Target: helix-turn-helix domain-containing protein from Streptomyces, sequence MELNNEDDGRATPRTVLGRRLRRLREAADLSQRALADKVGYPHTYLSRVERGEQLPSQAPAEDLDTHFAT
Starting binder, a 94-residue minibinder and the first incumbent: PSSEEKLKAIAEIVAFLAFGALFPLPGEPGISVSLEESEEEPDVYIVRIRTADGQVYTFTIDGTLSSSEIFRIIRERFREIRRKYLEYLRRRAQ

The predicted pose of the binder on its target:
Amino acid sequence: MELNNEDDGRATPRTVLGRRLRRLREAADLSQRALADKVGYPHTYLSRVERGEQLPSQAPAEDLDTHFAT
Amino acid sequence: PSSEEKLKAIAEIVAFLAFGALFPLPGEPGISVSLEESEEEPDVYIVRIRTADGQVYTFTIDGTLSSSEIFRIIRERFREIRRKYLEYLRRRAQ
Repeated sequence: MELNNEDDGRATPRTVLGRRLRRLREAADLSQRALADKVGYPHTYLSRVERGEQLPSQAPAEDLDTHFAT
Repeated sequence: PSSEEKLKAIAEIVAFLAFGALFPLPGEPGISVSLEESEEEPDVYIVRIRTADGQVYTFTIDGTLSSSEIFRIIRERFREIRRKYLEYLRRRAQ
């Protein structure tokens, strides 16, 4: 029931992490749109992370200041 | 699912988004999140974040807050923890 057991797809770091995010979101009973609204990210960003097209946090500490500044 | 189970899932989601590539892959050590109810204050939960190198960060959260407030608070706490952990890593690398 792990990724390797269900399909022959290649497990890259981005796809493994994206599938984990999807499973956590589903366990919390949240749609992608509901999660996006709660965490303040665009729905398209979360969709790309879940599909393994992007890492959830790509930048060093300086990006933290820019990303979460009010 | 219980309120505690949903709160734990929320904390894990936020940790995943805040820590990204530091979050463990299957079979690798990494950052883990645990949740327990405070023995001293009803409906207050203790959130613990353990890193692979043994750093531990904790905070409490009031489980009676709205879902939106819980998400906001957890996100703020993990942002601060990530900043502290990255700074710790930088200092250790010197």
Every structure and every binding outcome below is computed; nothing has been measured.

Problem: The first mutation is F16L, in the binder's helix 1. In the incumbent, F16 lies against the target's L17, L21, V49 and P56. How does F16L change affinity for the target?

Solution: The prediction is that it probably raises it, by a plain margin. L16 now rests on the target's R20 and P56, a smaller set of neighbors. A likely reason is size: leucine stays oily but takes less room than phenylalanine. F16L is carried forward, and the design with L16 is the new incumbent.

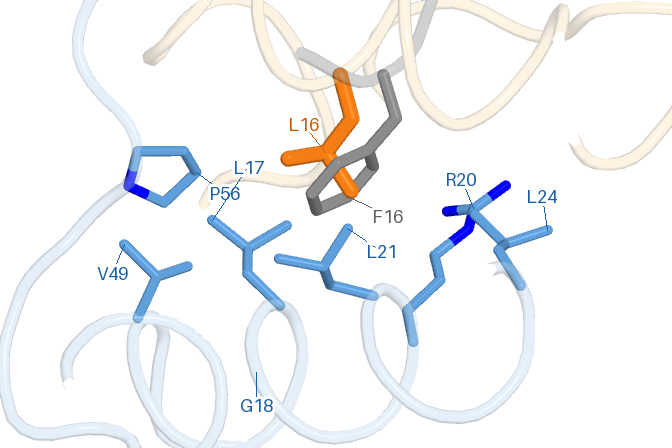
Close-up of F16L, with the old side chain gray, the new one orange, and target residues L17, G18, R20, L21, L24, V49 and P56 blue. Each close-up shows one of several predicted models, with close polar atoms joined by dashes; a bond that most other predictions lack is treated as absent in the text.

Problem: Three mutations arrive together: P1W at the start of the chain, E12Y in helix 1 and S68W in helix 2. P1 only grazes the target's A27, E12 sits against the target's L24, and S68 hydrogen-bonds to the target's K38. Does P1W + E12Y + S68W hurt the binder's binding?

Solution: Yes, the model predicts that it hurts binding badly. It no longer settles on one placement for the binder, so no new contacts can be read. Two small or polar partners and one charged one have become bulky aromatics, which may fit poorly, but the step cannot say which change matters most. The incumbent stays.

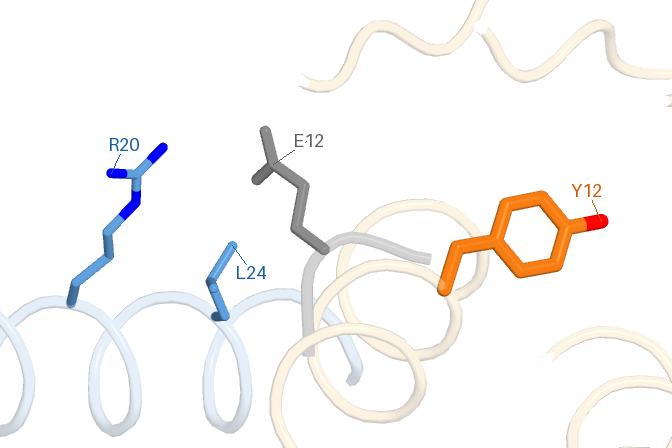
Close-up of E12Y, the variant laid onto the earlier design's pose, with target residues R20 and L24.

Problem: I13W changes a helix 1 residue one turn before L17. I13 nestles among the target's L21, L24 and L35, all oily. Describe the binding consequence of the I13W variant.

Solution: Decline, and a large one by prediction. The model finds no placement it trusts, so W13 has no dependable contacts to report. Tryptophan is oily enough for these leucines but far bulkier than isoleucine, so crowding is the likely trouble. The incumbent keeps I13.

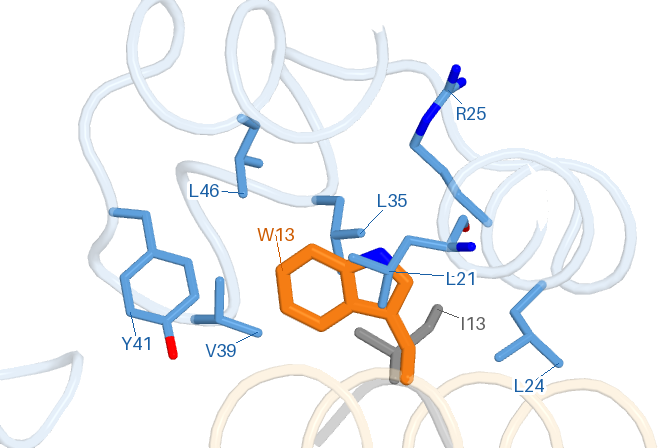
Close-up of I13W, with target residues L21, L24, R25, L35, V39, Y41 and L46.

Problem: F71W swaps one aromatic for another in helix 2. F71 lies against the target's L30, L35, K38 and V39. How does F71W change affinity for the target?

Solution: It probably raises it, and the predicted gain is large. W71 touches the same four target residues, while the binder shifts slightly as a whole. P24 now meets the target's P13; in exchange, A9 loses the target's A28 and I13 loses L21. The larger aromatic surface of tryptophan probably covers this oily patch better. F71W is carried forward, and the design with L16 and W71 becomes the incumbent.

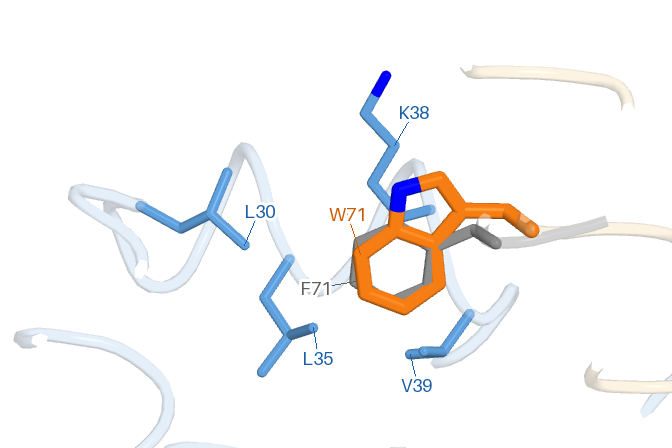
Close-up of F71W, with target residues L30, L35, K38 and V39.

Problem: The next step combines A21S near the end of helix 1, G27L in the loop that follows, and R82V in helix 2. A21 rests on the target's L55, G27 makes only slight contact with the target's V16, and R82 lies along the target's Q58. Does A21S + G27L + R82V hurt the binder's binding?

Solution: Yes, the prediction is a large loss. The modelled complex becomes too uncertain to give contacts for any of the three new residues. One possible factor is that valine has neither the charge nor the polarity that arginine offers beside Q58, but nothing here separates the three mutations. The incumbent is unchanged.

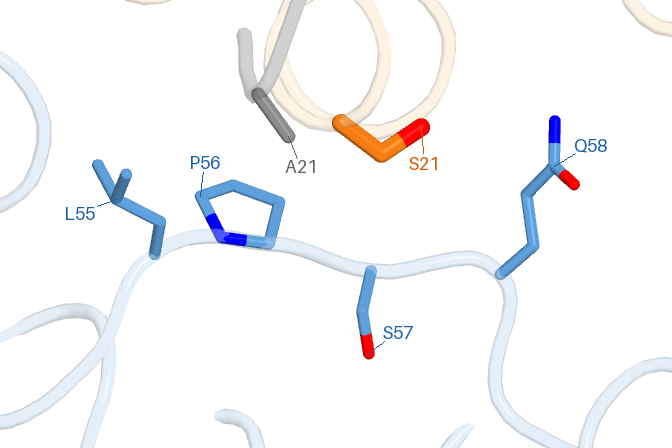
Close-up of A21S, with target residues L55, P56, S57 and Q58.

Problem: L16M returns to the helix 1 position that was phenylalanine at the start. In the incumbent, L16 touches the target's R20 and L21. Describe the binding consequence of the L16M variant.

Solution: Decline, of plain size, as predicted. M16 reaches the same two target residues, and P26 even gains contact with the target's V16, so the contacts do not explain the loss. Methionine is oily but more flexible than leucine, and holding it still may carry a cost. L16 remains in the incumbent.

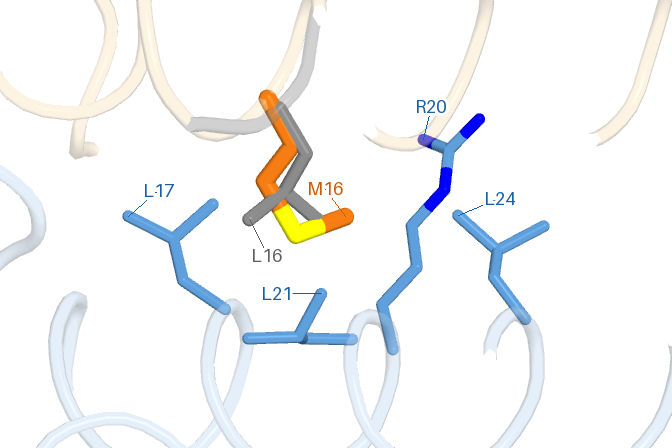
Close-up of L16M, with target residues L17, R20, L21 and L24.

Problem: E12K reverses a charge in helix 1. E12 lies against the target's L24. How does E12K change affinity for the target?

Solution: It probably lowers it, by a plain margin in the prediction. K12 still touches L24, and A21 picks up the target's S57, so the contact list alone does not account for the result. Charge may: the target's R20 is close by, and a positive side chain suits that neighborhood less well than a negative one. The incumbent keeps E12.

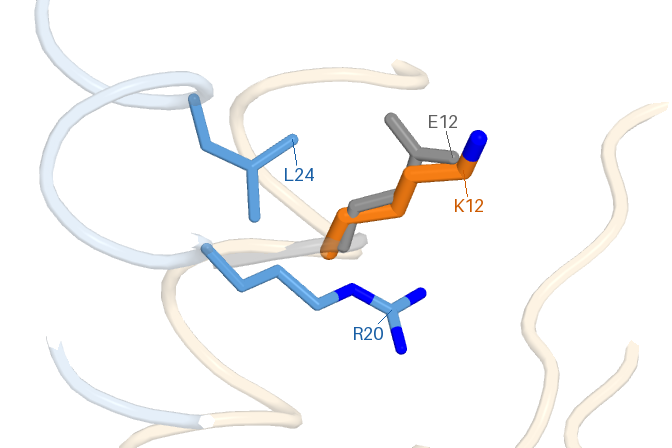
Close-up of E12K, with target residues R20 and L24.

Problem: R75Y sits in helix 2, one turn after W71. The side chain of R75 hydrogen-bonds to the backbone of the target's V39 and also lies against that residue. Does R75Y hurt the binder's binding?

Solution: Yes, it is predicted to hurt binding, by a plain amount. Y75 turns to the target's Y41, with both a hydrogen bond and surface contact, and the binder's placement shifts. The new bond apparently does not repay the lost hold on V39; tyrosine is also uncharged and shorter in reach than arginine. The incumbent keeps R75.

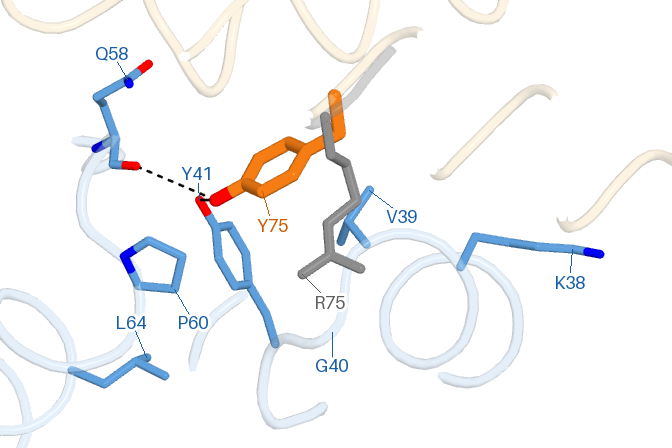
Close-up of R75Y, with target residues K38, V39, G40, Y41, Q58, P60 and L64.

Problem: L17V trims a helix 1 side chain by one carbon. L17 rests on the target's V39 and Y41. Describe the binding consequence of the L17V variant.

Solution: Decline, predicted to be large despite the small change. No trustworthy placement emerges, so V17 has no contacts to compare. Valine is just as oily in kind but shorter, and probably fills the space beside V39 and Y41 less completely. L17 stays in the incumbent.

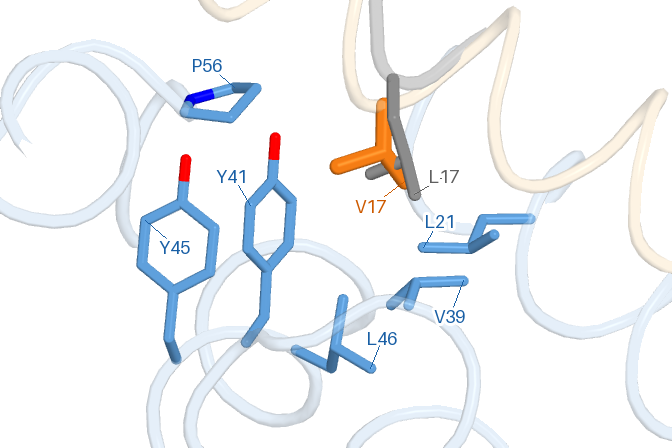
Close-up of L17V, with target residues L21, V39, Y41, Y45, L46 and P56.

Problem: L16E places a negative charge at helix 1 position 16, where L16 touches the target's R20 and L21. One neighbor is positively charged and the other is oily. How does L16E change affinity for the target?

Solution: It probably lowers it, and by a lot, according to the model. The binder's position becomes uncertain, and E16 shows no reliable contacts. A charged side chain is a poor match for L21, and the chance of pairing with R20 does not seem to make up for that. The incumbent is unchanged.

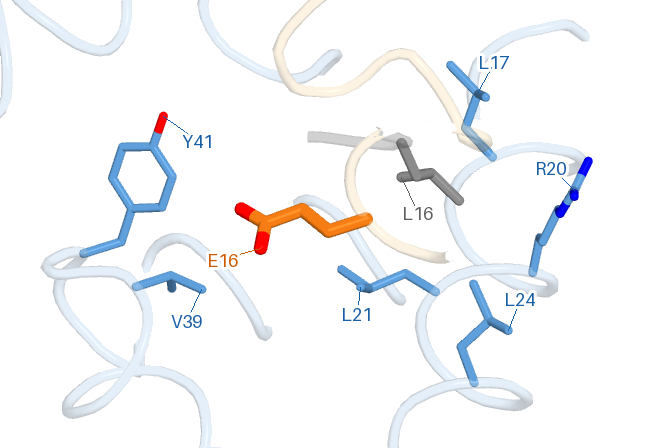
Close-up of L16E, the variant laid onto the earlier design's pose, with target residues L17, R20, L21, L24, V39 and Y41.

Problem: I13A cuts a helix 1 side chain down to a single methyl group. In the incumbent, I13 lies against the target's L24 and L35. Does I13A hurt the binder's binding?

Solution: Yes, a large loss is predicted. The model cannot place the complex with confidence, so A13 has no contacts to list. Alanine is probably too small to fill the gap between L24 and L35. Taken with I13W, this suggests that the site is sensitive to size in both directions. I13 is retained.

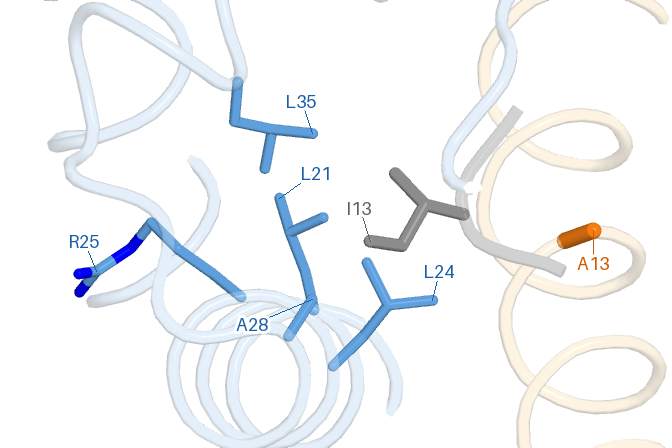
Close-up of I13A, with target residues L21, L24, R25, A28 and L35.

Problem: I13H, L17I and L25M are made together. I13 touches the target's L24 and L35, L17 touches the target's V39 and Y41, and L25, in the loop after helix 1, has no lasting contact with the target. Describe the binding consequence of the I13H + L17I + L25M variant.

Solution: Decline, again predicted to be large. None of the three new residues has a placement worth interpreting. Histidine is more polar than isoleucine and may sit badly against two leucines, but the mutations were not tested separately, so the blame cannot be divided. The incumbent stands.

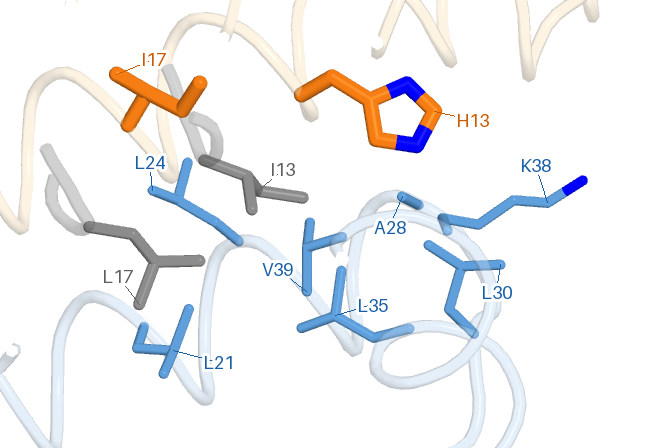
Close-up of I13H and L17I, the variant laid onto the earlier design's pose, with target residues L21, L24, A28, L30, L35, K38 and V39.

Problem: Another trio is L17F in helix 1, L25E in the loop and R75N in helix 2. L17 rests on the target's V39 and Y41, L25 has no lasting target contact, and R75 holds the backbone of the target's V39 through its side chain. How does L17F + L25E + R75N change affinity for the target?

Solution: It probably lowers it, with a large predicted drop. F17 gathers more neighbors (the target's L21, Y41, Y45, L46 and P56) but loses V39. N75 bonds to the backbone of K38 instead of V39, E25 still touches nothing, and I13 gains L21. More contacts do not mean better predicted binding here. The shorter, uncharged asparagine may be part of the cost, though the step does not isolate it. The incumbent stays.

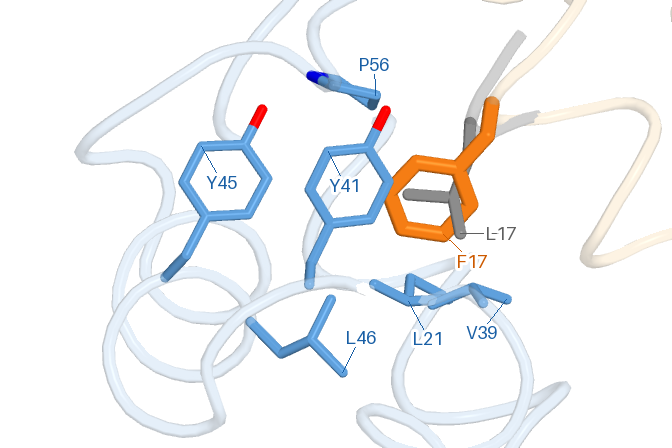
Close-up of L17F, with target residues L21, V39, Y41, Y45, L46 and P56.

Problem: I31L exchanges two oily side chains of equal size in a binder loop. I31 makes only passing contact with the target's R20. Does I31L hurt the binder's binding?

Solution: No, predicted binding is essentially unchanged. L31 has no lasting contact with the target, and P24 loses its touch on the target's P13. A near-neutral result fits a conservative swap at a spot that contributed little. The mutation is not carried forward.

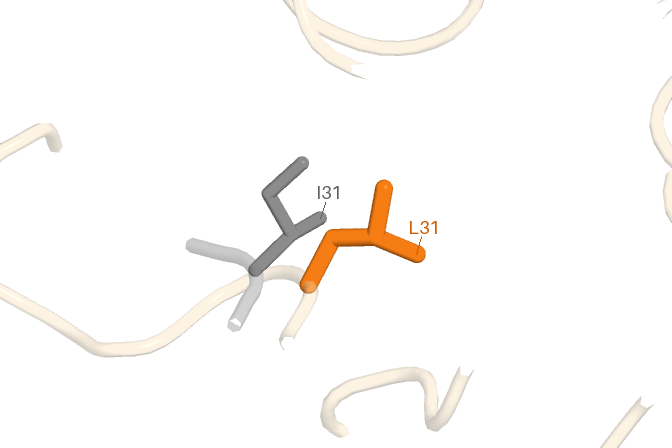
Close-up of I31L, with no target residue close enough to be drawn.

Problem: P1S, I10A and A52P fall at the start of the chain, in helix 1 and in a loop. None of P1, I10 and A52 has a lasting contact with the target in the incumbent. Describe the binding consequence of the P1S + I10A + A52P variant.

Solution: Improvement, of plain size, by prediction. S1, A10 and P52 do not touch the target either, so the contacts offer no explanation. The effect may come through the binder's own fold, but that is a guess, and the three cannot be ranked against one another. All three are carried forward, joining L16 and W71 in the new incumbent.

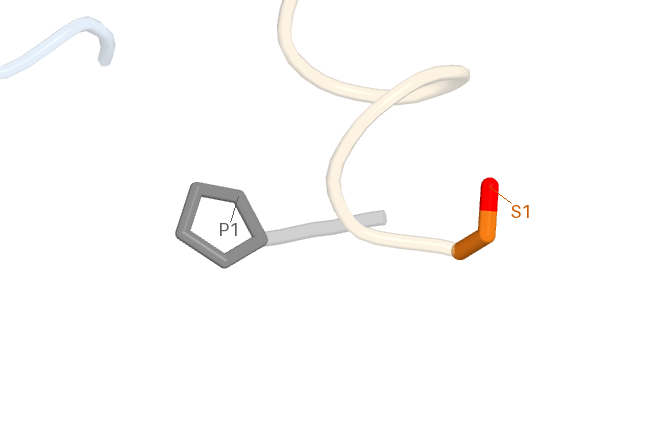
Close-up of P1S, the old binder laid onto the new pose, with no target residue close enough to be drawn.

Problem: R82K keeps a positive charge in helix 2. R82 lies along the target's Q58. How does R82K change affinity for the target?

Solution: It probably leaves it unchanged. K82 has only a light touch on Q58, so some contact is lost, yet the predicted outcome hardly moves. The preserved charge may help, or this edge of the interface may simply matter little. The incumbent keeps R82.

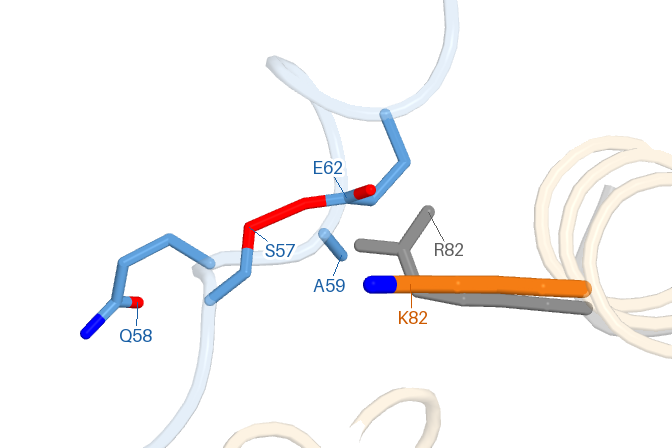
Close-up of R82K, with target residues S57, Q58, A59 and E62.

Problem: R82K now comes with P24A, in the loop after helix 1, and I49V, in strand 2. P24 touches the target's P13, I49 touches nothing on the target, and R82 lies along the target's Q58. Does P24A + I49V + R82K hurt the binder's binding?

Solution: Yes, it is predicted to hurt binding severely. The binder takes up a different pose, and A24, V49 and K82 all lack lasting target contact. Since R82K alone was about neutral, the harm more likely involves P24A, I49V or the combination. Alanine offers less surface than proline for P13, but P24A was not tested alone. The incumbent is unchanged.

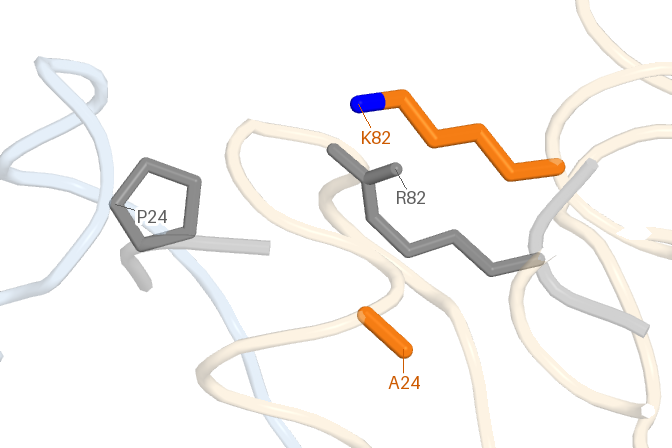
Close-up of R82K and P24A, the old binder laid onto the new pose, with no target residue close enough to be drawn.

Problem: A21P puts a proline near the end of helix 1. A21 just brushes the target's L55, P56 and Q58. Describe the binding consequence of the A21P variant.

Solution: None, or nearly none, in the prediction. P21 sits more firmly on L55 and P56, while L17 gains the target's L21 and P26 gains A11. These extra contacts bring no clear predicted benefit, and the contacts do not show why. The incumbent keeps A21.

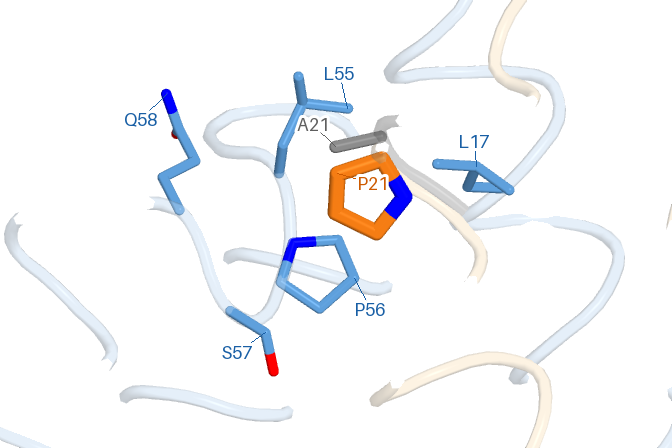
Close-up of A21P, with target residues L17, L55, P56, S57 and Q58.

The overall best is therefore the incumbent carrying F16L, F71W, P1S, I10A and A52P, predicted to bind far better than the starting design: SSSEEKLKAAAEIVALLAFGALFPLPGEPGISVSLEESEEEPDVYIVRIRTPDGQVYTFTIDGTLSSSEIWRIIRERFREIRRKYLEYLRRRAQ

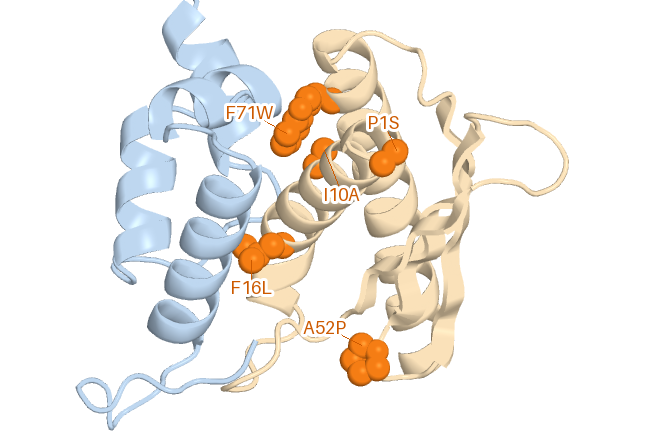
The whole final complex, with the target pale blue, the binder pale orange, and the side chains that differ from the start shown as orange spheres.

What does this target want from a binder? The predictions favor an oily ridge on helix 1 with closely matched sizes. Position 13 wants isoleucine against the target's L24 and L35: tryptophan and alanine both fail there, and histidine fails in company. Position 16 favors leucine beside R20 and L21, over phenylalanine, methionine and especially glutamate. Position 17 favors leucine against V39, Y41 and L46; valine loses heavily, while isoleucine and phenylalanine were tried only within losing groups. At position 12, glutamate is preferred to lysine, with tyrosine tested only in combination.

On helix 2, position 71 wants a large aromatic, tryptophan above phenylalanine, over L30, L35, K38 and V39. Position 75 favors arginine, whose side chain holds the backbone of V39; tyrosine is worse, and asparagine appeared only in a losing trio.

The edges are less certain. Lysine can replace arginine at position 82 with little predicted change, and position 21 tolerates proline. P24 meets P13 and seems worth keeping, though its replacement was never isolated. The gain from S1, A10 and P52 belongs to the group.

What to avoid, on these predictions, is charge at position 16, bulk or undersized side chains at position 13, and the assumption that more contacts always mean stronger binding.